# Nanobody mutations against an Oscillibacter Hpt domain-containing protein

Target, an Hpt domain-containing protein from Oscillibacter sp.: MTLDQFYRAVGGTAAEAAPRLGGADHALRFLRLFPLDDSFPQLSEALGRGDVQTAFRAAHTLKGVAANLGLERLRALASDMTECLRRGDLSGAQARLAETETAYRRVLAALEELK

Starting nanobody, numbered sequentially like the target: QVQLQESGGGLVQAGGSLRLSCAASGNISRLGWMGWYRQAPGKERELVASINRLDDTYYADSVKGRFTISRDNAKNTVYLQMNSLKPEDTAVYYCAANRSLLAPLFSPDAEESFYWGQGTQVTVSS

The two are predicted to dock like this:
Amino acid sequence: MTLDQFYRAVGGTAAEAAPRLGGADHALRFLRLFPLDDSFPQLSEALGRGDVQTAFRAAHTLKGVAANLGLERLRALASDMTECLRRGDLSGAQARLAETETAYRRVLAALEELK
Amino acid sequence: QVQLQESGGGLVQAGGSLRLSCAASGNISRLGWMGWYRQAPGKERELVASINRLDDTYYADSVKGRFTISRDNAKNTVYLQMNSLKPEDTAVYYCAANRSLLAPLFSPDAEESFYWGQGTQVTVSS
């Protein structure tokens, strides 16, 4: 799978990632580290126990990581959750978790195929 | 809560060296990433160097080969060794930290999720 094919598969764009990270080589380096990032697991765990503050920080971190890597679909989903949590809307964030998890797992699966 | 305390800034002649330190304290057991940003007058804050809990490092192109980031886990401290300093390196240098090992790089929105130090001035004279 090429980098272009990867971004099409996950709903993102290499052009936005590349300028922010100083080029495609830098973007690929950080993409390969993404599976080791625990922002999504932390978000899921915090929502499971109703910890709004921890969930907010995790969702906000996931949004930022996704933005820097050009993962636009994941970024948009994390952004919606972040805004729910900013206003204390735990139920709104919990309602978005399943779709966000699907997007997250799609990124992980696509990275396994990325050369 | 996490507190970051910078030290090591100052005035130095071009070609000289400085070593910045950032000591972390508080709930630090889950810090996955630490980095140094700088902000020169009239410019946006930019990432200079970073290191994560896996010892992966990043350097901005403008400092590659001159700056080295390292950490001492026993002291919960990160260092920025700055060699061959140039007047364009003059800035306030800020330590930053996040639990995520990929903590948002280059994104202004991500700054809300960081822990920040108060900054240390580095001035490089011609």
């Amino acid at each position: 799978m090429t980098l272009d094919q990867f971004y099409r598969a996950v709903g993102g764009t290499a052009a936005e990632a590349a300028p922010r990270l100083g080029g495609a080589d830098h973007a690929l380096r950080f993409l390969r580290l993404f599976p080791l990032d625990d922002s999504f697991p932390q978000l899921s765990e915090a929502l499971g126990r109703g910890d709004v503050q921890t969930a907010f920080r995790a969702a906000h971190t996931l949004k930022g990581v996704a933005a820097n890597l050009g993962l636009e679909r994941l970024r948009a989903l994390a952004s919606d959750m972040t805004e729910c949590l900013r206003r204390g809307d735990l139920s709104g964030a919990q309602a978005r978790l399943a779709e966000t998890e699907t997007a997250y797992r799609r990124v992980l699966a696509a990275l396994e195929e990325l050369k | 809560q996490v507190q970051l305390q910078e030290s090591g800034g100052g005035l130095v002649q071009a070609g000289g060296s400085l070593r910045l330190s950032c000591a972390a304290s508080g709930n630090i057991s889950r810090l996955g990433w630490m980095g140094w940003y700088r902000q020169a007058p009239g410019k946006e804050r930019e990432l200079v160097a970073s290191i994560n809990r896996l010892d992966d490092t990043y350097y901005a192109d403008s400092v590659k080969g001159r700056f080295t980031i390292s950490r001492d886990n026993a002291k919960n401290t990160v260092y920025l060794q700055m060699n061959s300093l140039k007047p364009e390196d003059t800035a306030v240098y800020y330590c930053a930290a996040n639990r995520s090992l990929l903590a948002p790089l280059f994104s202004p929105d991500a700054e809300e999720s960081f822990y920040w130090g108060q900054g240390t001035q580095v001035t490089v004279s011609s």

All structures and binding effects described here were computed, not measured.

## Round 1: p.Leu102Ile + p.Ala110Asn

These CDR3 mutations left predicted binding essentially unchanged. Neither the starting baseline nor the variant could be placed confidently on the target, so there were no contacts to compare.

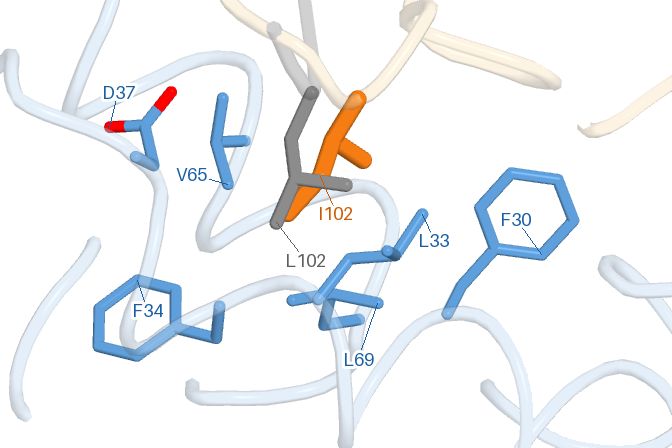
Binder p.Leu102Ile near target Phe30, Leu33 and Phe34, with the old side chain gray, the new one orange and target residues blue. Only one of the repeated predictions is pictured each time, with dashes for its possible hydrogen bonds; the text follows the consensus of the predictions, so the two can differ.

## Round 2: p.Leu101Ser + p.Phe114Thr

This CDR3 pair ranked worse and was dropped. Both mutations traded hydrophobic bulk for a small hydroxyl-bearing side chain, but without a reliable pose the cause was unclear.

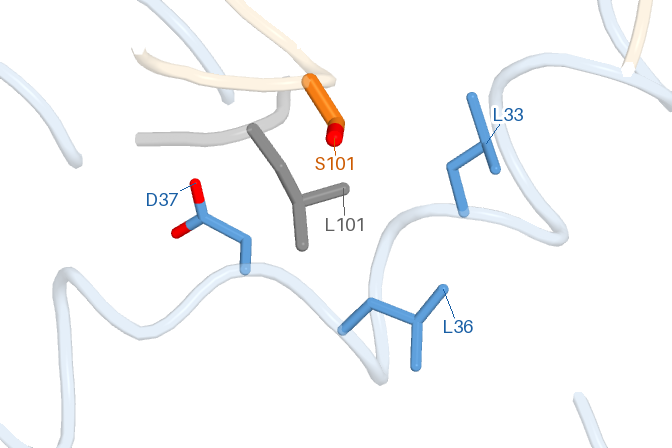
Binder p.Leu101Ser near target Leu33, Leu36 and Asp37.

## Round 3: p.Asp109Ile

Removing this CDR3 charge was predicted to be harmless, though no improvement. The binding mode remained uncertain, and the baseline stood.

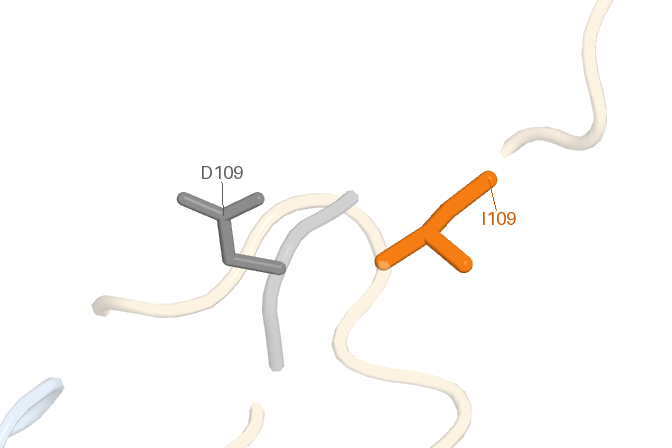
Binder p.Asp109Ile, old binder overlaid on the new pose, with no target residue close enough to draw.

## Round 4: p.Leu102Arg + p.Phe114Ile

Together these CDR3 mutations gave a predicted loss and were discarded. One added charge and the other removed an aromatic ring, but again no dependable pose explained the result.

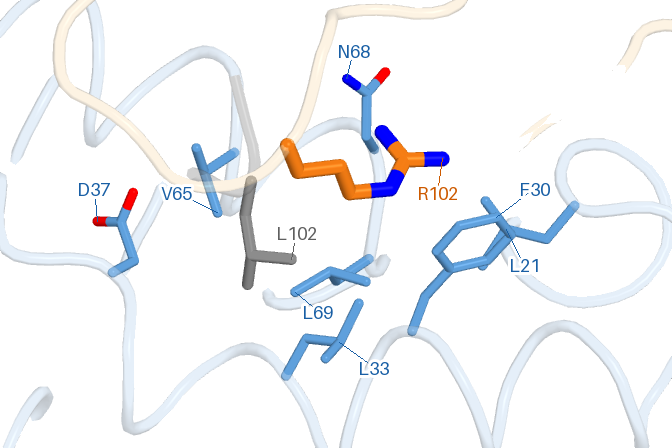
Binder p.Leu102Arg near target Phe30, Leu33 and Asp37.

## Round 5: p.Arg99Ala

Shortening this CDR3 side chain improved predicted binding, and the variant became the baseline. A confident pose emerged, with the alanine just grazing target Gln42. So light a contact suggested that the benefit came from removing arginine's bulk or charge.

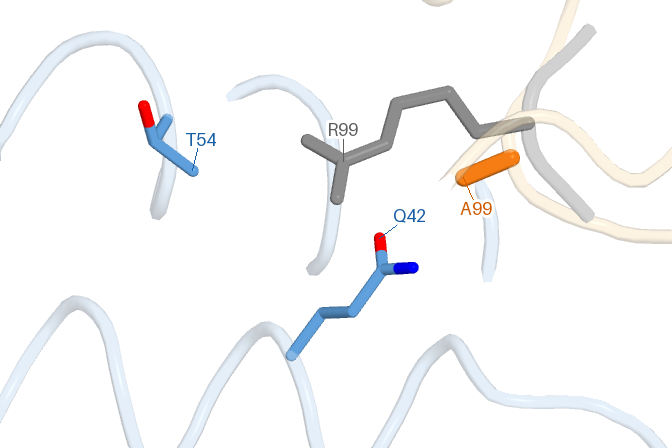
Binder p.Arg99Ala near target Gln42 and Thr54.

## Round 6: p.Pro104Tyr

This CDR3 mutation ranked level with the baseline and was not kept. The proline had rested on target Gly64, whereas the tyrosine lay against target Phe30. Binder Phe106 gained packing on target Thr61, Gly64 and Val65, while binder Asp109 lost its bonds to target His60 and Lys63. These shifts may have cancelled out.

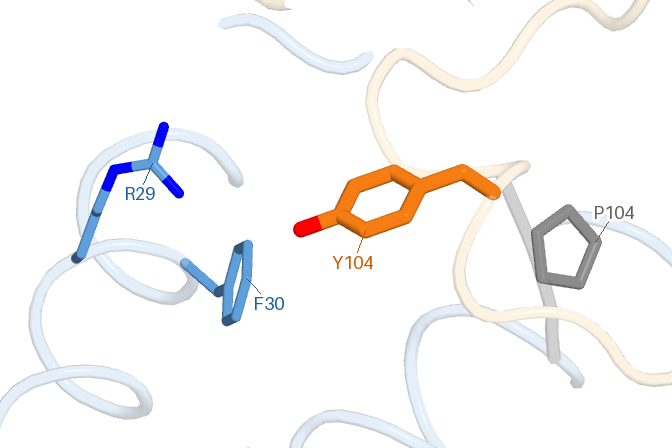
Binder p.Pro104Tyr near target Arg29 and Phe30, old binder overlaid on the new pose.

## Round 7: p.Pro108Leu

Leucine at this CDR3 position was predicted to be helpful and joined Ala99 in the baseline. The proline had made no lasting contact, but the leucine packed on target Gly64. Glycine leaves room on a helix surface that a hydrophobic side chain can fill, a plausible source of the gain. Elsewhere, binder Arg30 gained contact with target Asp38, although binder Asp109 lost its bonds to target His60 and Lys63.

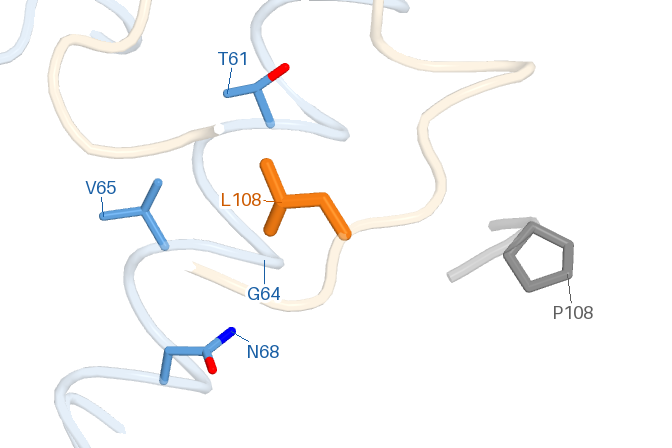
Binder p.Pro108Leu near target Gly64, Val65 and Asn68, old binder overlaid on the new pose.

## Round 8: p.Arg53Val

This CDR2 variant was expected to be a much weaker binder and was rejected. The arginine had hydrogen-bonded to the backbone of target Leu36, which valine's short, nonpolar side chain cannot do. Binder Leu101 and Leu102 also lost backbone hydrogen bonds to target Asp37, suggesting that the arginine steadied this whole region.

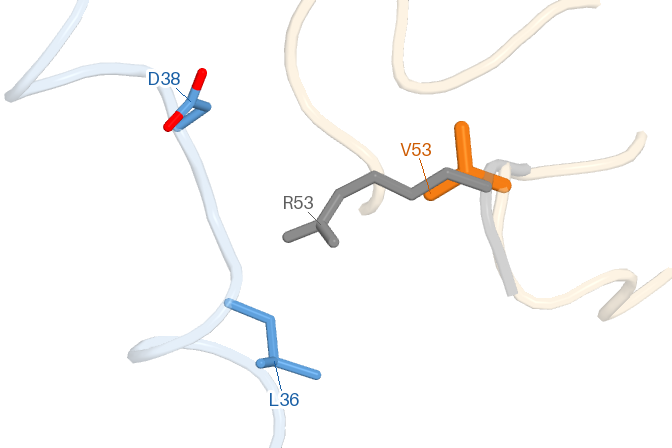
Binder p.Arg53Val near target Leu36 and Asp38.

## Round 9: p.Leu101His + p.Leu108His

Placing both histidines in CDR3 brought a large predicted loss, so the baseline stayed. Binder Leu101 had packed on target Leu33 and Leu36, and binder Leu108 on target Gly64. The variant had no reliable pose. Polar rings probably suited these nonpolar contacts poorly, though the two effects could not be separated.

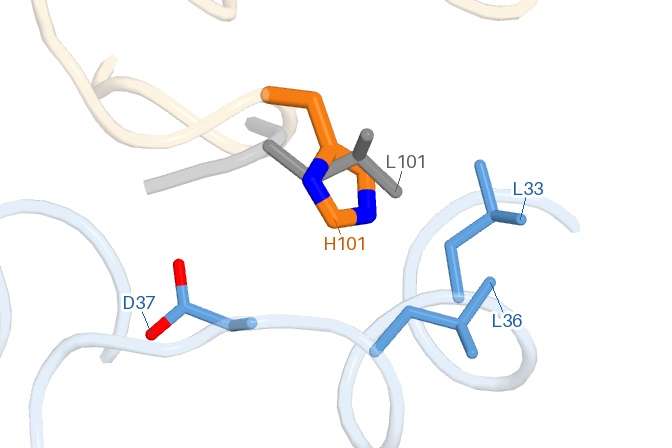
Binder p.Leu101His near target Leu33, Leu36 and Asp37.

## Round 10: p.Asp109Tyr + p.Glu112Tyr

Predicted binding was reduced by this CDR3 pair, which was set aside. Binder position 109 lost its packing on target His60. Binder Glu112 had touched target Phe56, hydrogen-bonded to target His60 and formed a salt bridge with target Arg86, but its replacement kept only the Phe56 contact. Either the lost contacts or the added bulk could have been responsible.

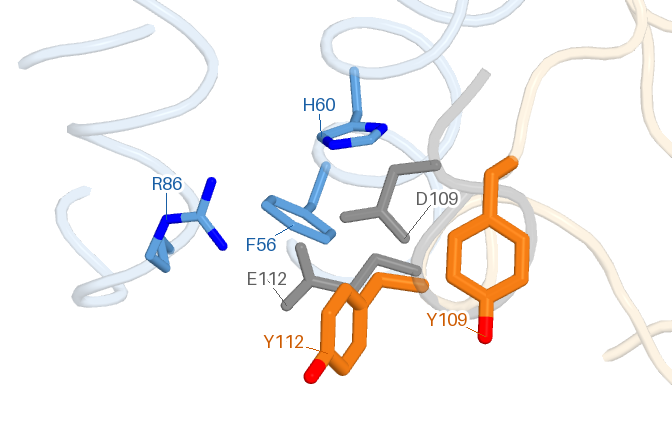
Binder p.Asp109Tyr + p.Glu112Tyr near target Phe56, His60 and Arg86.

## Round 11: p.Leu101Lys

Lysine here ranked far worse and was not retained. The leucine had packed on target Leu33 and Leu36, with its backbone bonded to target Asp37, whereas the variant could not be placed confidently. Taken with the serine and histidine variants, this single mutation suggested that the position needed hydrophobic packing, despite the acidic target residues nearby.

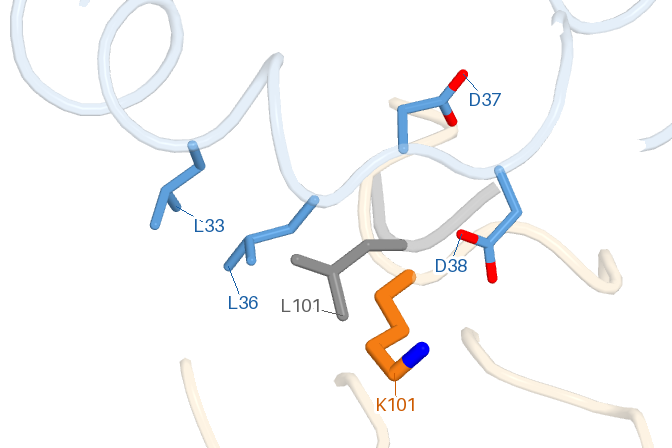
Binder p.Leu101Lys near target Leu33, Leu36, Asp37 and Asp38.

## Round 12: p.Pro104Val + p.Leu105Glu

These neighbouring CDR3 mutations produced a large predicted gain, and both entered the baseline. Local contacts did not explain it: neither proline nor valine at 104 held a steady contact, and the glutamate lay against target Phe30 as the leucine had.

Farther away, binder Gln1, Asn27 and Arg30 gained contacts with target Asp51, Arg49 and Pro41, respectively, while binder Leu101 and Leu102 lost their backbone bonds to target Asp37. The loop may have reseated the nanobody, but neither mutation could be credited alone.

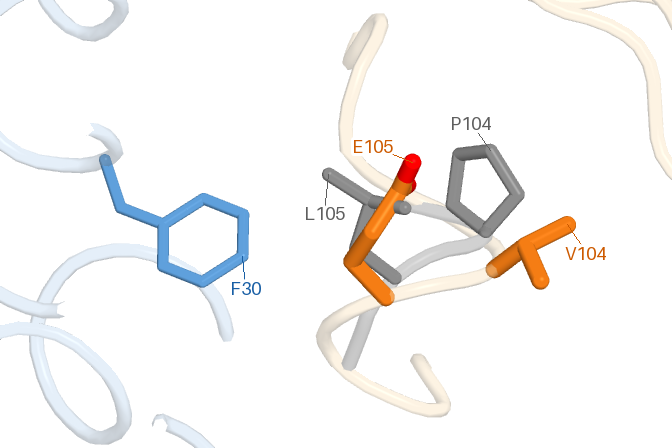
Binder p.Pro104Val + p.Leu105Glu near target Phe30.

## Round 13: p.Ala110Leu + p.Ser113Asp

This CDR3 combination was predicted to be very harmful and was dropped. Unlike the alanine, the leucine reached target Gly64. The serine had simply rested on target His60, while the aspartate hydrogen-bonded to target Arg57, His60 and Thr61.

However, binder Asn98 lost its bond to target Thr61, binder Phe106 its backbone bond to target Asn68, and binder Leu108 its packing on target Val65. The new contacts apparently displaced more useful ones.

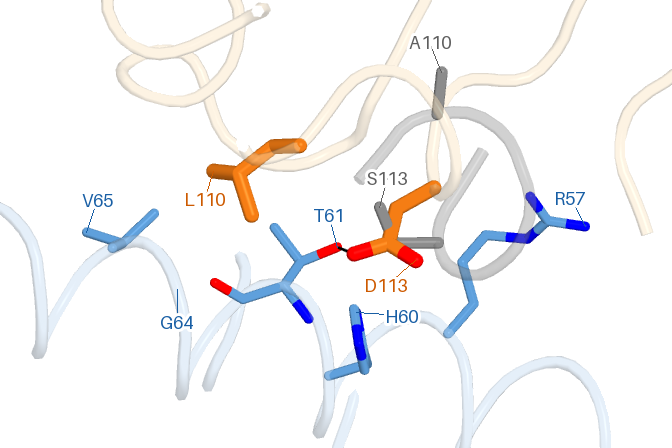
Binder p.Ala110Leu + p.Ser113Asp near target Arg57, His60, Thr61 and Gly64.

## Round 14: p.Ser100Asp

Predicted binding fell sharply with this CDR3 mutation, leaving the baseline in place. The serine had hydrogen-bonded to target Asp37, and the variant had no trustworthy pose. Replacing a hydroxyl donor with a carboxylate probably set two negative charges against each other.

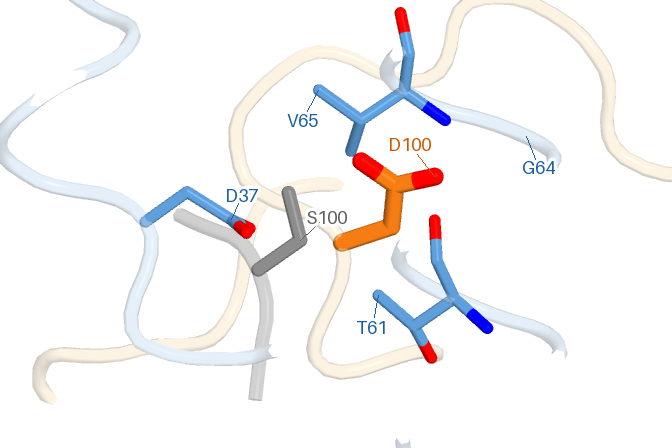
Binder p.Ser100Asp near target Asp37 and Thr61.

## Round 15: p.Ser107Gly + p.Ser113Asp

This CDR3 pair ranked worse and was not adopted. Binder position 107 made no stable contact before or after. The aspartate again added hydrogen bonds to target His60 and Thr61, and again the Phe106 backbone bond and Leu108 packing that were lost in round 13 disappeared. The repetition implicated binder Asp113, though it was never tested alone.

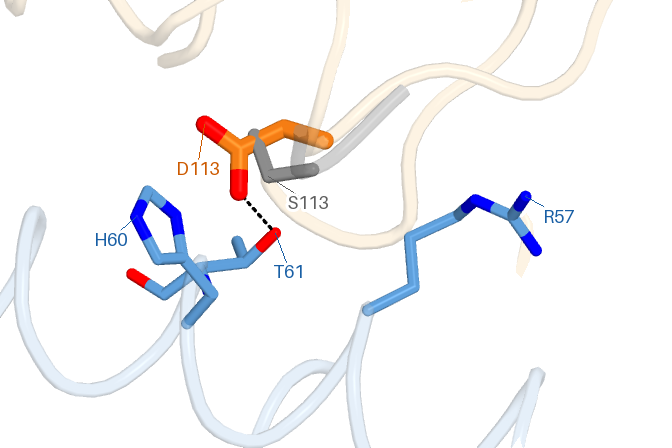
Binder p.Ser113Asp near target Arg57, His60 and Thr61.

## Round 16: p.Arg53Gln

Glutamine at this CDR2 position caused a large predicted loss and was rejected. In this baseline, the arginine packed on target Leu36, bonded to its backbone and formed a salt bridge with target Asp38. Glutamine, like valine, held no steady contact. Polarity alone seemed insufficient without arginine's reach and positive charge.

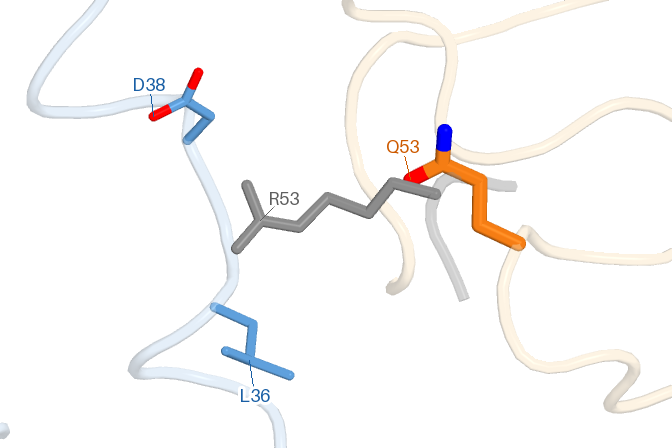
Binder p.Arg53Gln near target Leu36 and Asp38.

## Round 17: p.Glu112Leu

Predicted binding was about unchanged by this CDR3 mutation, so the glutamate stayed. Leucine kept the packing on target His60 but gave up the hydrogen bond to it, along with the contact with target Phe56 and the salt bridge to target Arg86. Those polar bonds therefore looked dispensable, and were unlikely to explain round 10 by themselves.

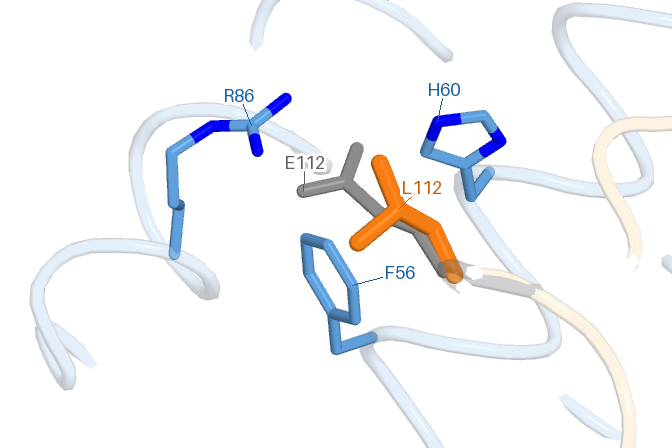
Binder p.Glu112Leu near target Phe56, His60 and Arg86.

## Round 18: p.Phe106Thr

This CDR3 variant was expected to bind far more weakly and was discarded. The phenylalanine had nestled among target Leu21, Phe30, Val65, Asn68 and Leu69, with its backbone bonded to Asn68. Threonine kept no stable contact, and the pose shifted, consistent with the loss of a hydrophobic anchor.

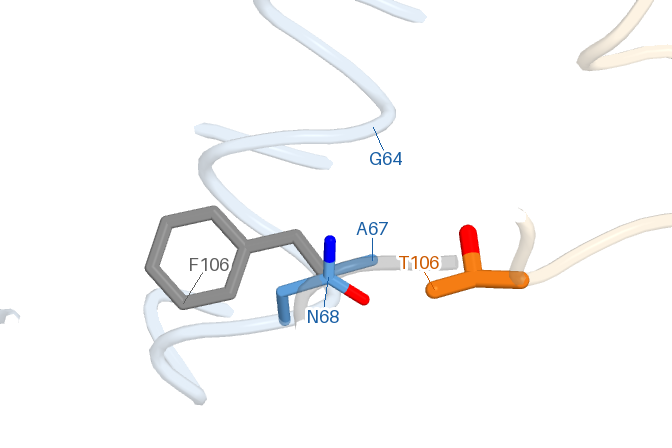
Binder p.Phe106Thr near target Gly64, Ala67 and Asn68, old binder overlaid on the new pose.

## The final design

The best design came from round 12 and carried p.Arg99Ala + p.Pro104Val + p.Leu105Glu + p.Pro108Leu. It ranked far better than the start and had a confidently predicted interface.

Final sequence: QVQLQESGGGLVQAGGSLRLSCAASGNISRLGWMGWYRQAPGKERELVASINRLDDTYYADSVKGRFTISRDNAKNTVYLQMNSLKPEDTAVYYCAANASLLAVEFSLDAEESFYWGQGTQVTVSS

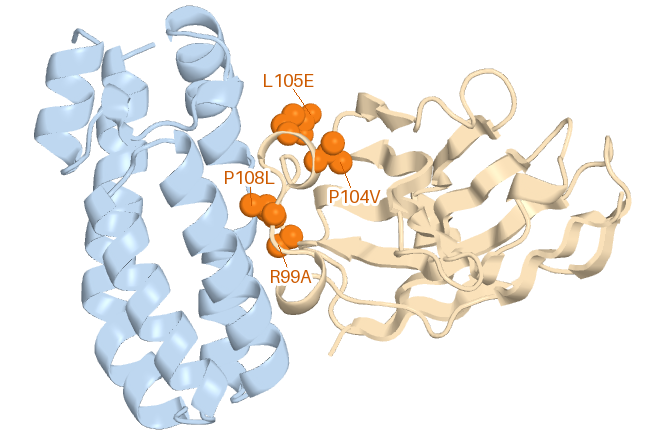
The whole final complex, with the target pale blue, the binder pale orange and side chains that differ from the start as orange spheres.

## What this target wants from a binder

The predictions favored hydrophobic CDR3 anchors: Phe106 in the target patch around Phe30, Val65 and Leu69, Leu101 against target Leu36, and Leu108 over target Gly64 and Val65. At the target's acidic Asp37 and Asp38, they favored a small hydrogen-bond donor at binder position 100 and a long, positive arginine at 53. Binder position 99 did better small, and Val104 with Glu105 helped as a pair. Binder position 112 tolerated leucine.

The predictions argued against polar replacements for binder Leu101 or Phe106, an acid at 100 and a shorter, neutral residue at 53. They also disfavored both combinations containing binder Asp113, where extra hydrogen bonds came with lost contacts at the existing anchors.